The target is the GrdX protein from Fretibacterium, with this sequence: MKNNTVLVSNNEELCQRVREGRFVKGSSLDVLLSVRNSVHLGSHLLTHPLCGNLRPYQQPFRSVLIREFPGELVDLDSLSMIENAVAVYKSCEGRLLFPEDLETHRRADYAFIDGELMRESLERYGLLSASAVLVPAPLHSLSKGGDSQ

The starting design is a 65-residue minibinder: SNYSFREYLEVLLVAPPSKMYEIVLSMIGDYPVEEFLKELKKNKKVPPPILRFLKYVKEDEEENQ

Backbone model:
């Protein structure tokens, strides 16, 4: 039986950097709805779908790691967590920031913060390999390395 | 969860860059963002996007007051 660890995110740049990124165009709520669909199909949450003390409208990007188990039963803990997160975000739906509506520099700052918050989890679950990138990559790829920032 | 402002600042002074984002984000909502911005600017290791993020939070709070 194979499983697949996937990043589900509206952070397009982050999705392009990881081994298994699933880009969701839209708001943070759109990401959570996509994650909910996956949980109903048997996926498990690997990271919490809510982000710390932030209110839904304070960060336009949402990134969630899931593990897919095609054909398996619904994980009730994952279902409870994702349904709660969706309810929280729906309560703020009219205030949510859409990445495409933001000034380019502001959008990039939000995307960077989202990526840095996810970096430890992405490395833990094998979606982002700092040592593999450093060894085979040209030096210009190191400008985003974890050592300096 | 009930760290004082000073305790958060002390942890940030020694935190590796990978942990600074988590600490700052856990502090948002508990303390005035302007005080964070003022103190974090003194720490040369704080990545500029964190400082700008705090500015955005401050601006959004002012618009909704």
């Amino acid at each position: 039986m194979k499983n697949n660890t996937v990043l589900v995110s509206n952070n397009e740049e982050l999705c392009q950097r990881v081994r298994e990124g699933r880009f969701v165009k839209g708001s943070s709520l759109d990401v959570l709805l996509s994650v909910r669909n996956s949980v109903h199909l048997g996926s498990h949450l690997l990271t919490h779908p809510l982000c710390g003390n932030l209110r839904p409208y304070q960060q336009p990007f949402r990134s969630v790691l899931i593990r897919e188990f095609p054909g398996e039963l619904v994980d009730l803990d994952s279902l409870s967590m994702i349904e709660n997160a969706v309810a929280v975000y729906k309560s703020c739906e009219g205030r949510l920031l859409f990445p495409e509506d933001l000034e380019t520099h502001r959008r990039a700052d939000y995307a960077f913060i989202d990526g840095e918050l996810m970096r430890e989890s992405l490395e833990r679950y094998g979606l982002l390999s700092a040592s593999a990138v450093l060894v085979p990559a040209p030096l210009h790829s190191l400008s985003k390395g974890g050592d300096s920032q | 969860s009930n760290y004082s402002f000073r305790e958060y600042l002390e942890v940030l002074l020694v935190a590796p860059p990978s942990k600074m984002y988590e600490i700052v984000l856990s502090m948002i909502g508990d303390y005035p963002v302007e005080e964070f911005l003022k103190e974090l600017k003194k720490n040369k290791k704080v990545p500029p996007p964190i400082l700008r993020f705090l500015k955005y939070v401050k601006e959004d709070e002012e618009e909704n007051q």

The site on GrdX is mostly helical. Target residues Tyr110, Phe112, Ile113 and Leu117 form a hydrophobic patch with Leu54, which lies in a loop beside Asn53. Around them are the target's charged Arg106, Asp109, Glu116 and Glu120. The binder meets this surface with helices 2 and 4.

All structures and binding changes described here are computational predictions, not experimental observations. Each mutant is made from the best design so far and compared with it.

## Mutant 1

Suppose Ser18Met/Pro47Glu/Phe53Gln/Tyr56Arg is introduced into the binder: what happens to binding? It probably weakens greatly, and no reliable bound structure emerges. On the original helix 4, Phe53 rests against target Leu54, Tyr110 and Ile113, and Tyr56 hydrogen-bonds to target Asp109. Binder Ser18 and Pro47 make no lasting contact. Putting polar glutamine against the hydrophobic patch is a plausible cause, though the four replacements cannot be separated.

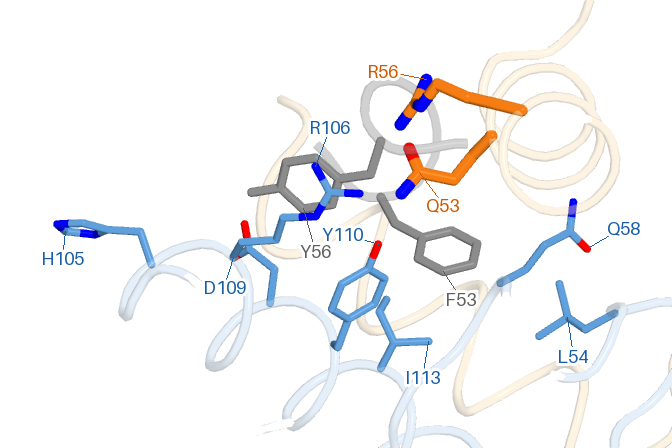
Tyr56Arg and Phe53Gln are overlaid on the earlier pose near target Leu54, Asp109, Tyr110 and Ile113, with old side chains gray, new ones orange and target residues blue. Throughout, dashed lines are the polar contacts of just the one model drawn; the text follows the consensus of the predictions, so the two can differ.

## Mutant 2

Might Ile50Phe/Phe53Asn be expected to bind more poorly, or better? Far poorer binding is expected, and the binder cannot be placed with confidence. In helix 4, Ile50 only grazes target Ile113, whereas Phe53 covers the hydrophobic patch. Small, polar asparagine is probably a poor substitute for that ring, and a new ring at position 50 does not rescue the mutant.

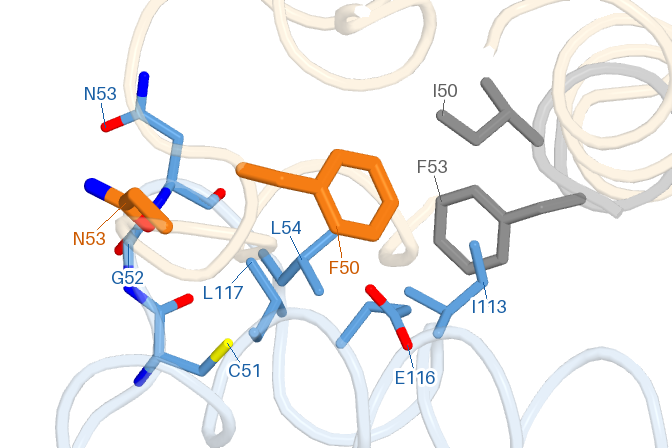
Phe53Asn and Ile50Phe are overlaid on the earlier pose near target Leu54, Ile113 and Leu117.

## Mutant 3

Is Pro49Ser likely to gain or lose affinity? Likely neither; affinity probably holds. Serine lies against target Phe112 as proline does, and binder Val57 picks up a contact with target Gln58. This helix 4 position apparently does not need proline's rigid ring. The starting design is retained.

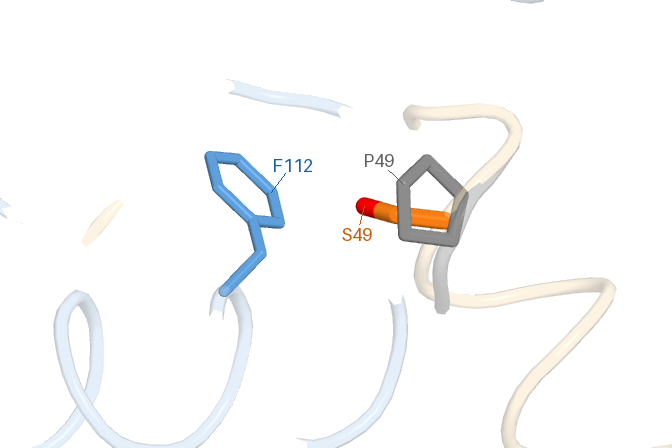
Pro49Ser appears beside target Phe112, with the old binder overlaid on the new pose.

## Mutant 4

Does Leu25Val lose or gain affinity relative to the best design so far? It is predicted to gain affinity. In helix 2, valine keeps leucine's contacts with target Leu54 and Leu117, adds target Cys51, and forms a hydrogen bond between its own backbone and that of target Asn53. Binder Val57 also meets target Gln58. The shorter side chain may let the helix settle closer to the target loop. Leu25Val is carried forward.

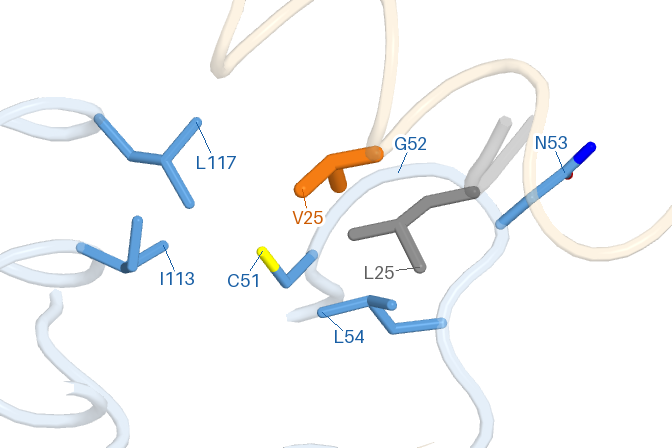
Leu25Val is shown among target Cys51, Asn53, Leu54 and Leu117.

## Mutant 5

Would Tyr21Lys/Ser26Leu be a step backward for this binder? Yes, predicted binding worsens sharply, leaving no dependable model of the complex. Beforehand, Tyr21 on helix 2 lies across target Phe112, Ile113 and Glu116, and binder Ser26 makes a backbone hydrogen bond to target Asn53. Since leucine could also supply a backbone bond, the lost aromatic ring seems the likelier cause, although neither replacement is tested alone.

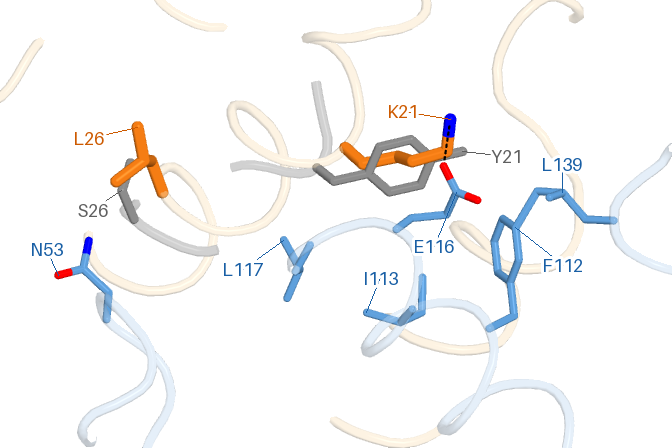
Tyr21Lys and Ser26Leu are shown with target Asn53, Phe112, Ile113 and Glu116.

## Mutant 6

Does Ser26Glu/Val57Ile make this binder stickier to the target? Yes, it is predicted to be stickier. Glu26 on helix 2 keeps the backbone hydrogen bond to target Asn53, and Ile57 on helix 4 touches target Gln58 as valine does. Both new residues generally suit helices better than the old ones, but the unchanged contacts do not explain the gain. Both replacements are kept.

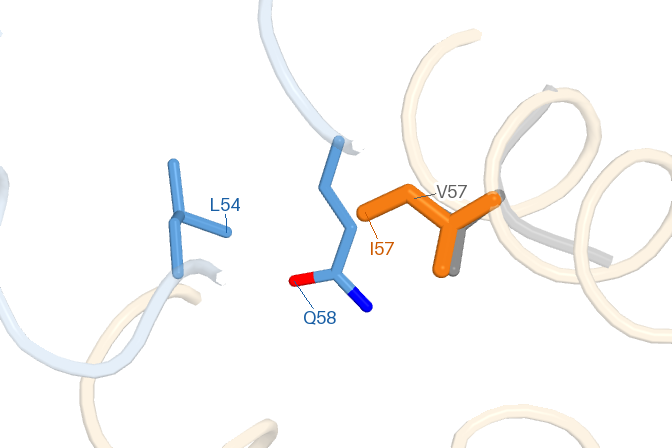
Val57Ile is shown near target Leu54 and Gln58.

## Mutant 7

Suppose the binder receives Ile28Phe/Arg52Tyr: how does binding respond? It probably becomes much weaker, and the binding position is uncertain. Ile28 on helix 2 normally leans on target Leu54, while Arg52 on helix 4 touches target His140 and forms a salt bridge with target Asp109. Tyrosine cannot keep that charge pairing, and either new ring might crowd the interface.

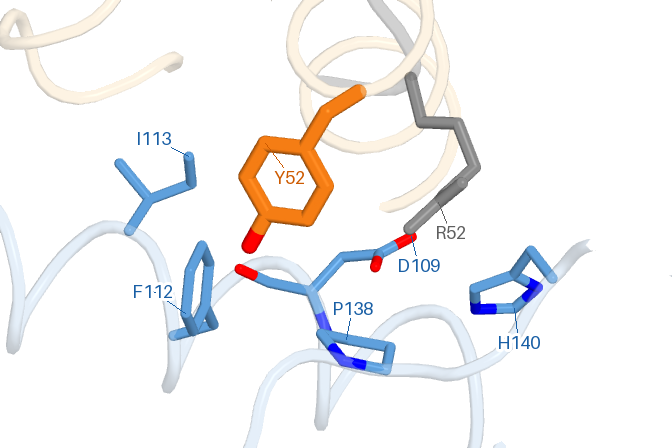
Arg52Tyr is overlaid on the earlier pose near target Asp109, Phe112 and His140.

## Mutant 8

Might Ile28Tyr/Glu59Lys be expected to bind better, or more poorly? Much poorer binding is expected. Binder position 28 loses its hold on target Leu54. On helix 4, Glu59's salt bridge with target Arg106 gives way to two neighboring positive charges. Binder Tyr21 and Val25 also lose target Phe112 and Leu117, respectively, while binder Pro47 and Pro49 gain contacts. This suggests a shifted interface, which either replacement could cause.

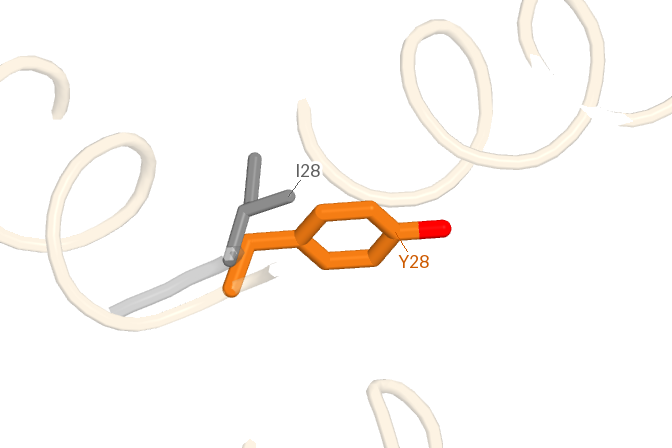
Ile28Tyr is shown with the old binder overlaid on the new pose and no target residue near enough to draw.

## Mutant 9

Is Lys44Glu/Ile50Arg/Arg52Trp/Glu59Ala likely to gain or lose affinity? It is likely to lose a great deal, and no convincing bound arrangement is found. The replacements remove the binder side chains that pair with target Asp109 and Arg106, and put a charge where binder Ile50 brushes hydrophobic target Ile113. Any of these may contribute. Lys44, in a binder loop, has no regular target contact to lose.

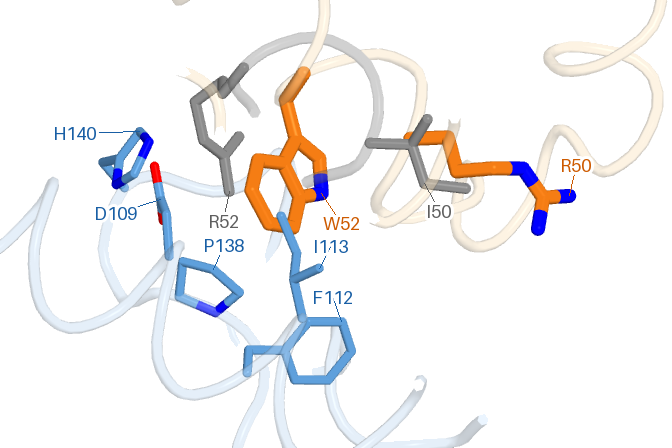
Arg52Trp and Ile50Arg are shown with target Asp109, Phe112, Ile113 and His140.

## Mutant 10

Does Pro49Val/Lys55Gln lose or gain affinity against the best design so far? It gains predicted affinity. Where Pro49 on helix 4 meets only target Phe112, valine also reaches target Asp109 and Ile113. Binder position 55 makes no stable contact before or after. Broader packing by the branched valine is a reasonable explanation, though a contribution from glutamine cannot be excluded. Both replacements are carried forward.

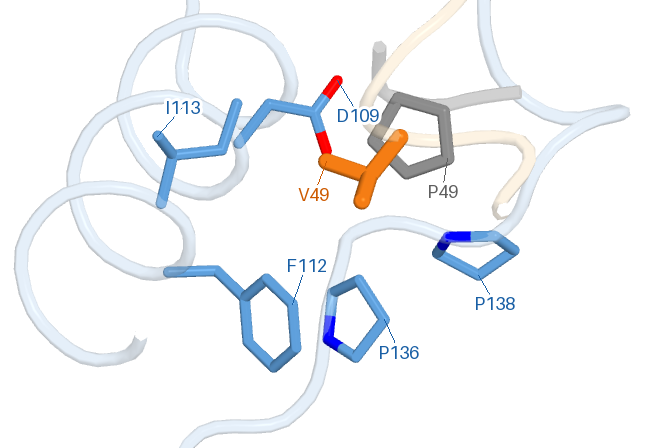
Pro49Val is shown beside target Asp109, Phe112 and Ile113.

## Mutant 11

Would Ser18Glu/Asp30Glu/Tyr31Phe/Phe36Ile be a step backward? No, it is a predicted step forward. Position 30 on helix 2 only skims target Asn53 with either side chain. Binder positions 18 (helix 2), 31 (a loop) and 36 (helix 3) have no persistent target contact in either design, and binder Val25 even loses its backbone bond to target Asn53. The contacts leave the improvement unexplained. All four replacements are kept.

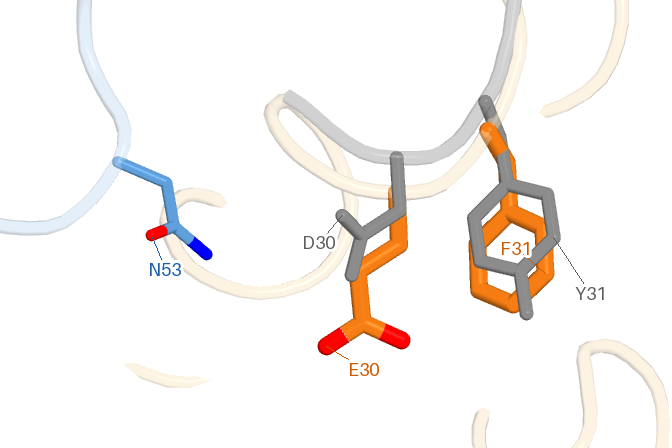
Asp30Glu and Tyr31Phe are shown with target Asn53.

## Mutant 12

Does Val25Glu/Ile57Tyr make the binder stickier? No, it is modelled as far less sticky. Binder Glu25 adds hydrogen bonds to target Asn53, binder Tyr57 adds one to target Gln58, and binder Glu59 regains a salt bridge with target Arg106. However, the new glutamate sits against hydrophobic target Leu54 and Leu117, and binder Tyr21 loses contact with the latter. The cost of stripping water from a charged group may outweigh the added bonds, though the bulky tyrosine could also hurt.

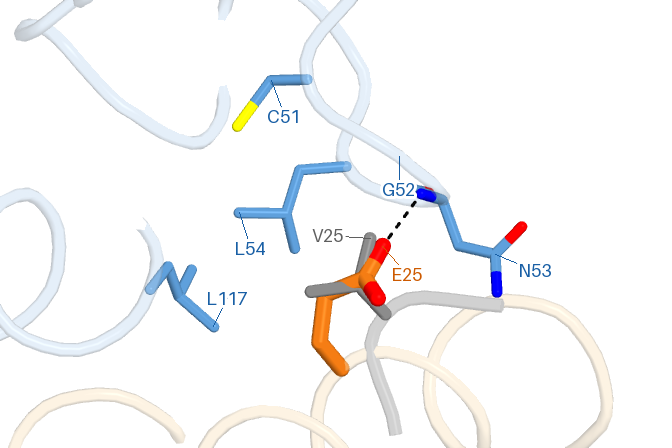
Val25Glu is shown among target Gly52, Asn53, Leu54 and Leu117.

## Mutant 13

Suppose Arg52Lys is introduced: what happens to binding? Probably very little. Arginine on helix 4 forms a salt bridge with target Asp109, whereas lysine hardly reaches it. The bridge itself therefore seems dispensable, at least while a flexible, positive side chain remains. Arg52 stays.

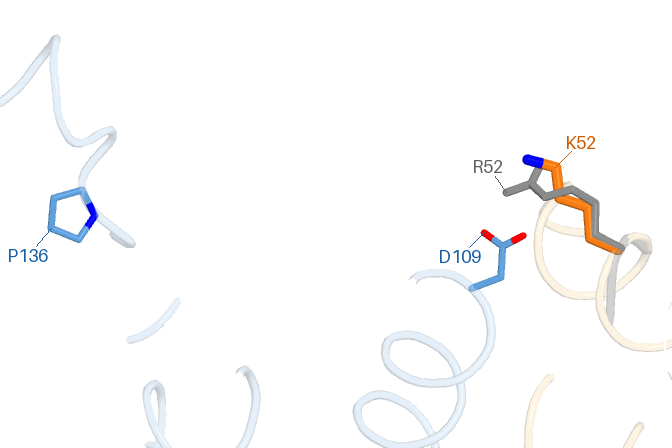
Arg52Lys is shown with target Asp109 and Pro136.

## Mutant 14

Might Tyr21Asp/Val25Trp/Glu26Thr/Tyr56Asn be expected to bind more poorly, or better? Far poorer binding is expected. Binder position 21 trades broad aromatic packing for a negative charge near target Glu116. Binder Trp25 reaches target Ile113 but leaves Gly52 and Leu54. Binder Thr26 loses the backbone bond to target Asn53, and binder Asn56 loses target Asp109. The salt bridge from binder Lys19 to target Glu120 also disappears. New contacts along helix 4 apparently cannot compensate, and no single replacement can be blamed.

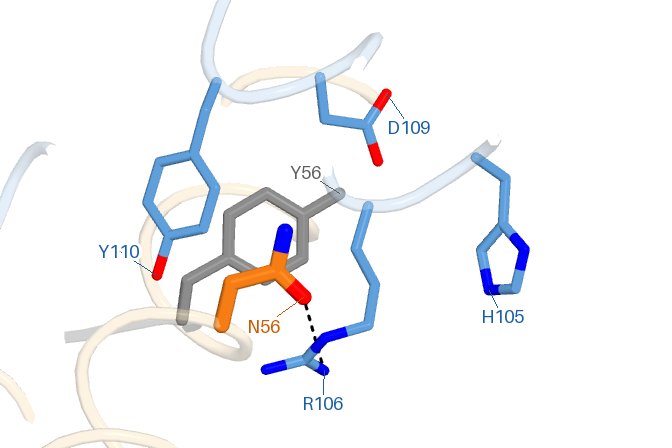
Tyr56Asn is shown near target Arg106, Asp109 and Tyr110.

## Mutant 15

Is Val25Ala/Glu59Leu likely to gain or lose affinity? Likely neither. Binder Ala25 still meets target Leu54 and Leu117, although it no longer reaches target Gly52, and binder Tyr21 slips off target Leu117. Binder position 59 has no consistent contact in either design. A small nonpolar residue thus seems sufficient at position 25, but the mutant is not adopted.

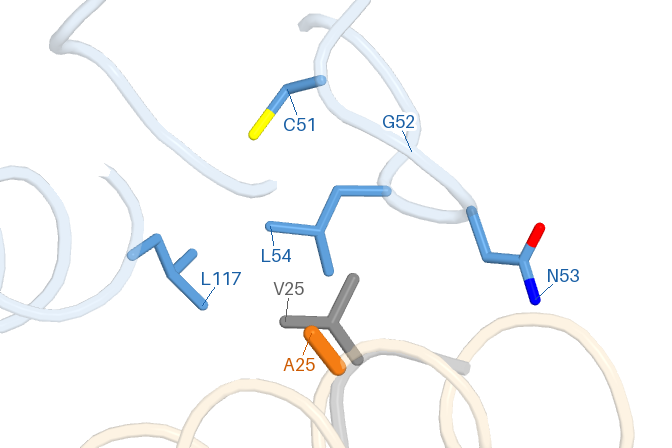
Val25Ala is shown among target Gly52, Leu54 and Leu117.

## Mutant 16

Does Val25Phe lose or gain affinity relative to the best design so far? It is computed to lose affinity. The ring keeps target Leu54 and Leu117, gives up Gly52, and adds Cys51 and Ile113. Touching more residues need not mean fitting better: this isolated replacement suggests that bulk at position 25 hinders the seating of helix 2.

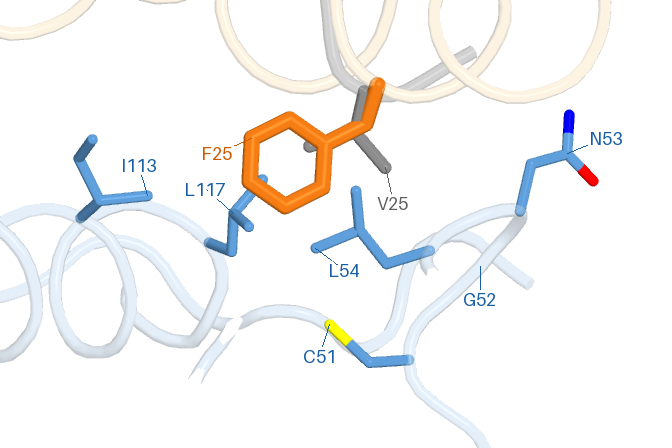
Val25Phe is shown among target Cys51, Leu54, Ile113 and Leu117.

## Mutant 17

Would Glu22Lys/Tyr56Arg be a step backward? No, the prediction is more like standing still. On helix 2, Lys22 turns a like-charge encounter with target Glu120 into a salt bridge and touches target Leu117, but binder Lys19 loses its own bridge to that glutamate. On helix 4, Arg56 pairs with target Asp109, yet loses target Tyr110 and approaches positive target Arg106. Gains and losses plausibly cancel, and neither replacement is kept.

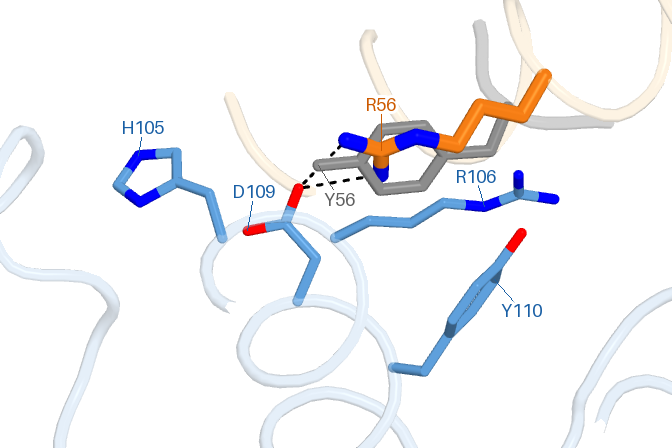
Tyr56Arg is shown near target Arg106, Asp109 and Tyr110.

## Mutant 18

Does Tyr21Glu/Val25Leu make the binder stickier? No, it is expected to be less sticky. Binder Glu21 loses tyrosine's contacts with target Phe112 and Ile113 and brings a negative charge beside target Glu116. Binder Leu25 keeps target Leu54 and Leu117 but drops Gly52, undoing an earlier favorable replacement. Both changes may contribute.

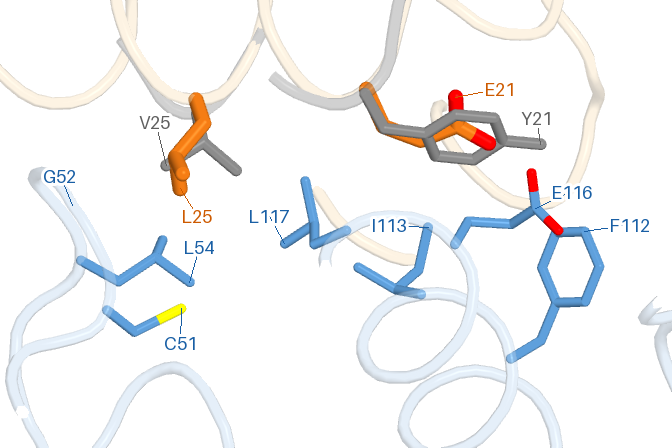
Tyr21Glu and Val25Leu are shown with target Leu54, Phe112, Ile113, Glu116 and Leu117.

## Mutant 19

Suppose the binder carries Asp60Asn/Asn64His: what happens to binding? It probably changes little. Unlike the aspartate it replaces, Asn60 on helix 4 lightly touches target Tyr57, Leu97, Arg106 and Tyr110. In the binder's tail, His64 turns a glancing contact with target Arg95 into packing and a hydrogen bond, and binder Glu59 pairs with target Arg106. These peripheral contacts may be too exposed or mobile to add much, and the mutant is not kept.

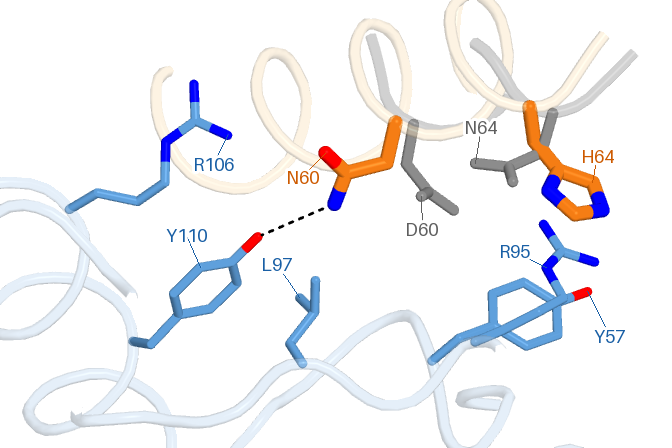
Asp60Asn and Asn64His are shown near target Tyr57, Arg95, Leu97, Arg106 and Tyr110.

## What the predictions favor

The best design overall is mutant 11: SNYSFREYLEVLLVAPPEKMYEIVVEMIGEFPVEEILKELKKNKKVPPVILRFLQYIKEDEEENQ

It differs from the start by Ser18Glu/Leu25Val/Ser26Glu/Asp30Glu/Tyr31Phe/Phe36Ile/Pro49Val/Lys55Gln/Val57Ile. Its predicted binding is far better, and its interface is modelled with confidence.

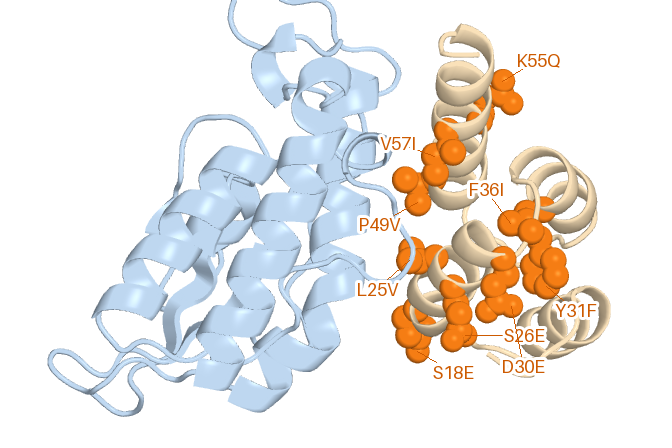
The whole final complex shows the target in pale blue and the binder in pale orange, with side chains that differ from the start as orange spheres.

The predictions favor a binder that covers GrdX's hydrophobic patch with well-fitted nonpolar surfaces. Aromatic Tyr21 and Phe53 on the binder appear central, with Ile28 against target Leu54, although these positions change only in combination with others. Binder position 25 has the clearest preference, for a small hydrophobic residue: valine is predicted to outperform both leucine and phenylalanine, and alanine appears tolerated. Branched Val49 and Ile57, each introduced alongside another replacement, complete the packing of helix 4.

Around the patch, binder Lys19 pairs with target Glu120, binder Arg52 and Tyr56 engage target Asp109, and binder Glu26 makes a backbone bond to target Asn53. This rim seems more forgiving, accepting lysine at binder position 52, or arginine at 56 together with lysine at 22.

The predictions argue against charged residues at binder positions 21 and 25, polar ones at 53, and bulky rings at 25, 28 and 52. Of these cautions, only the one against bulk at position 25 rests on replacements made alone.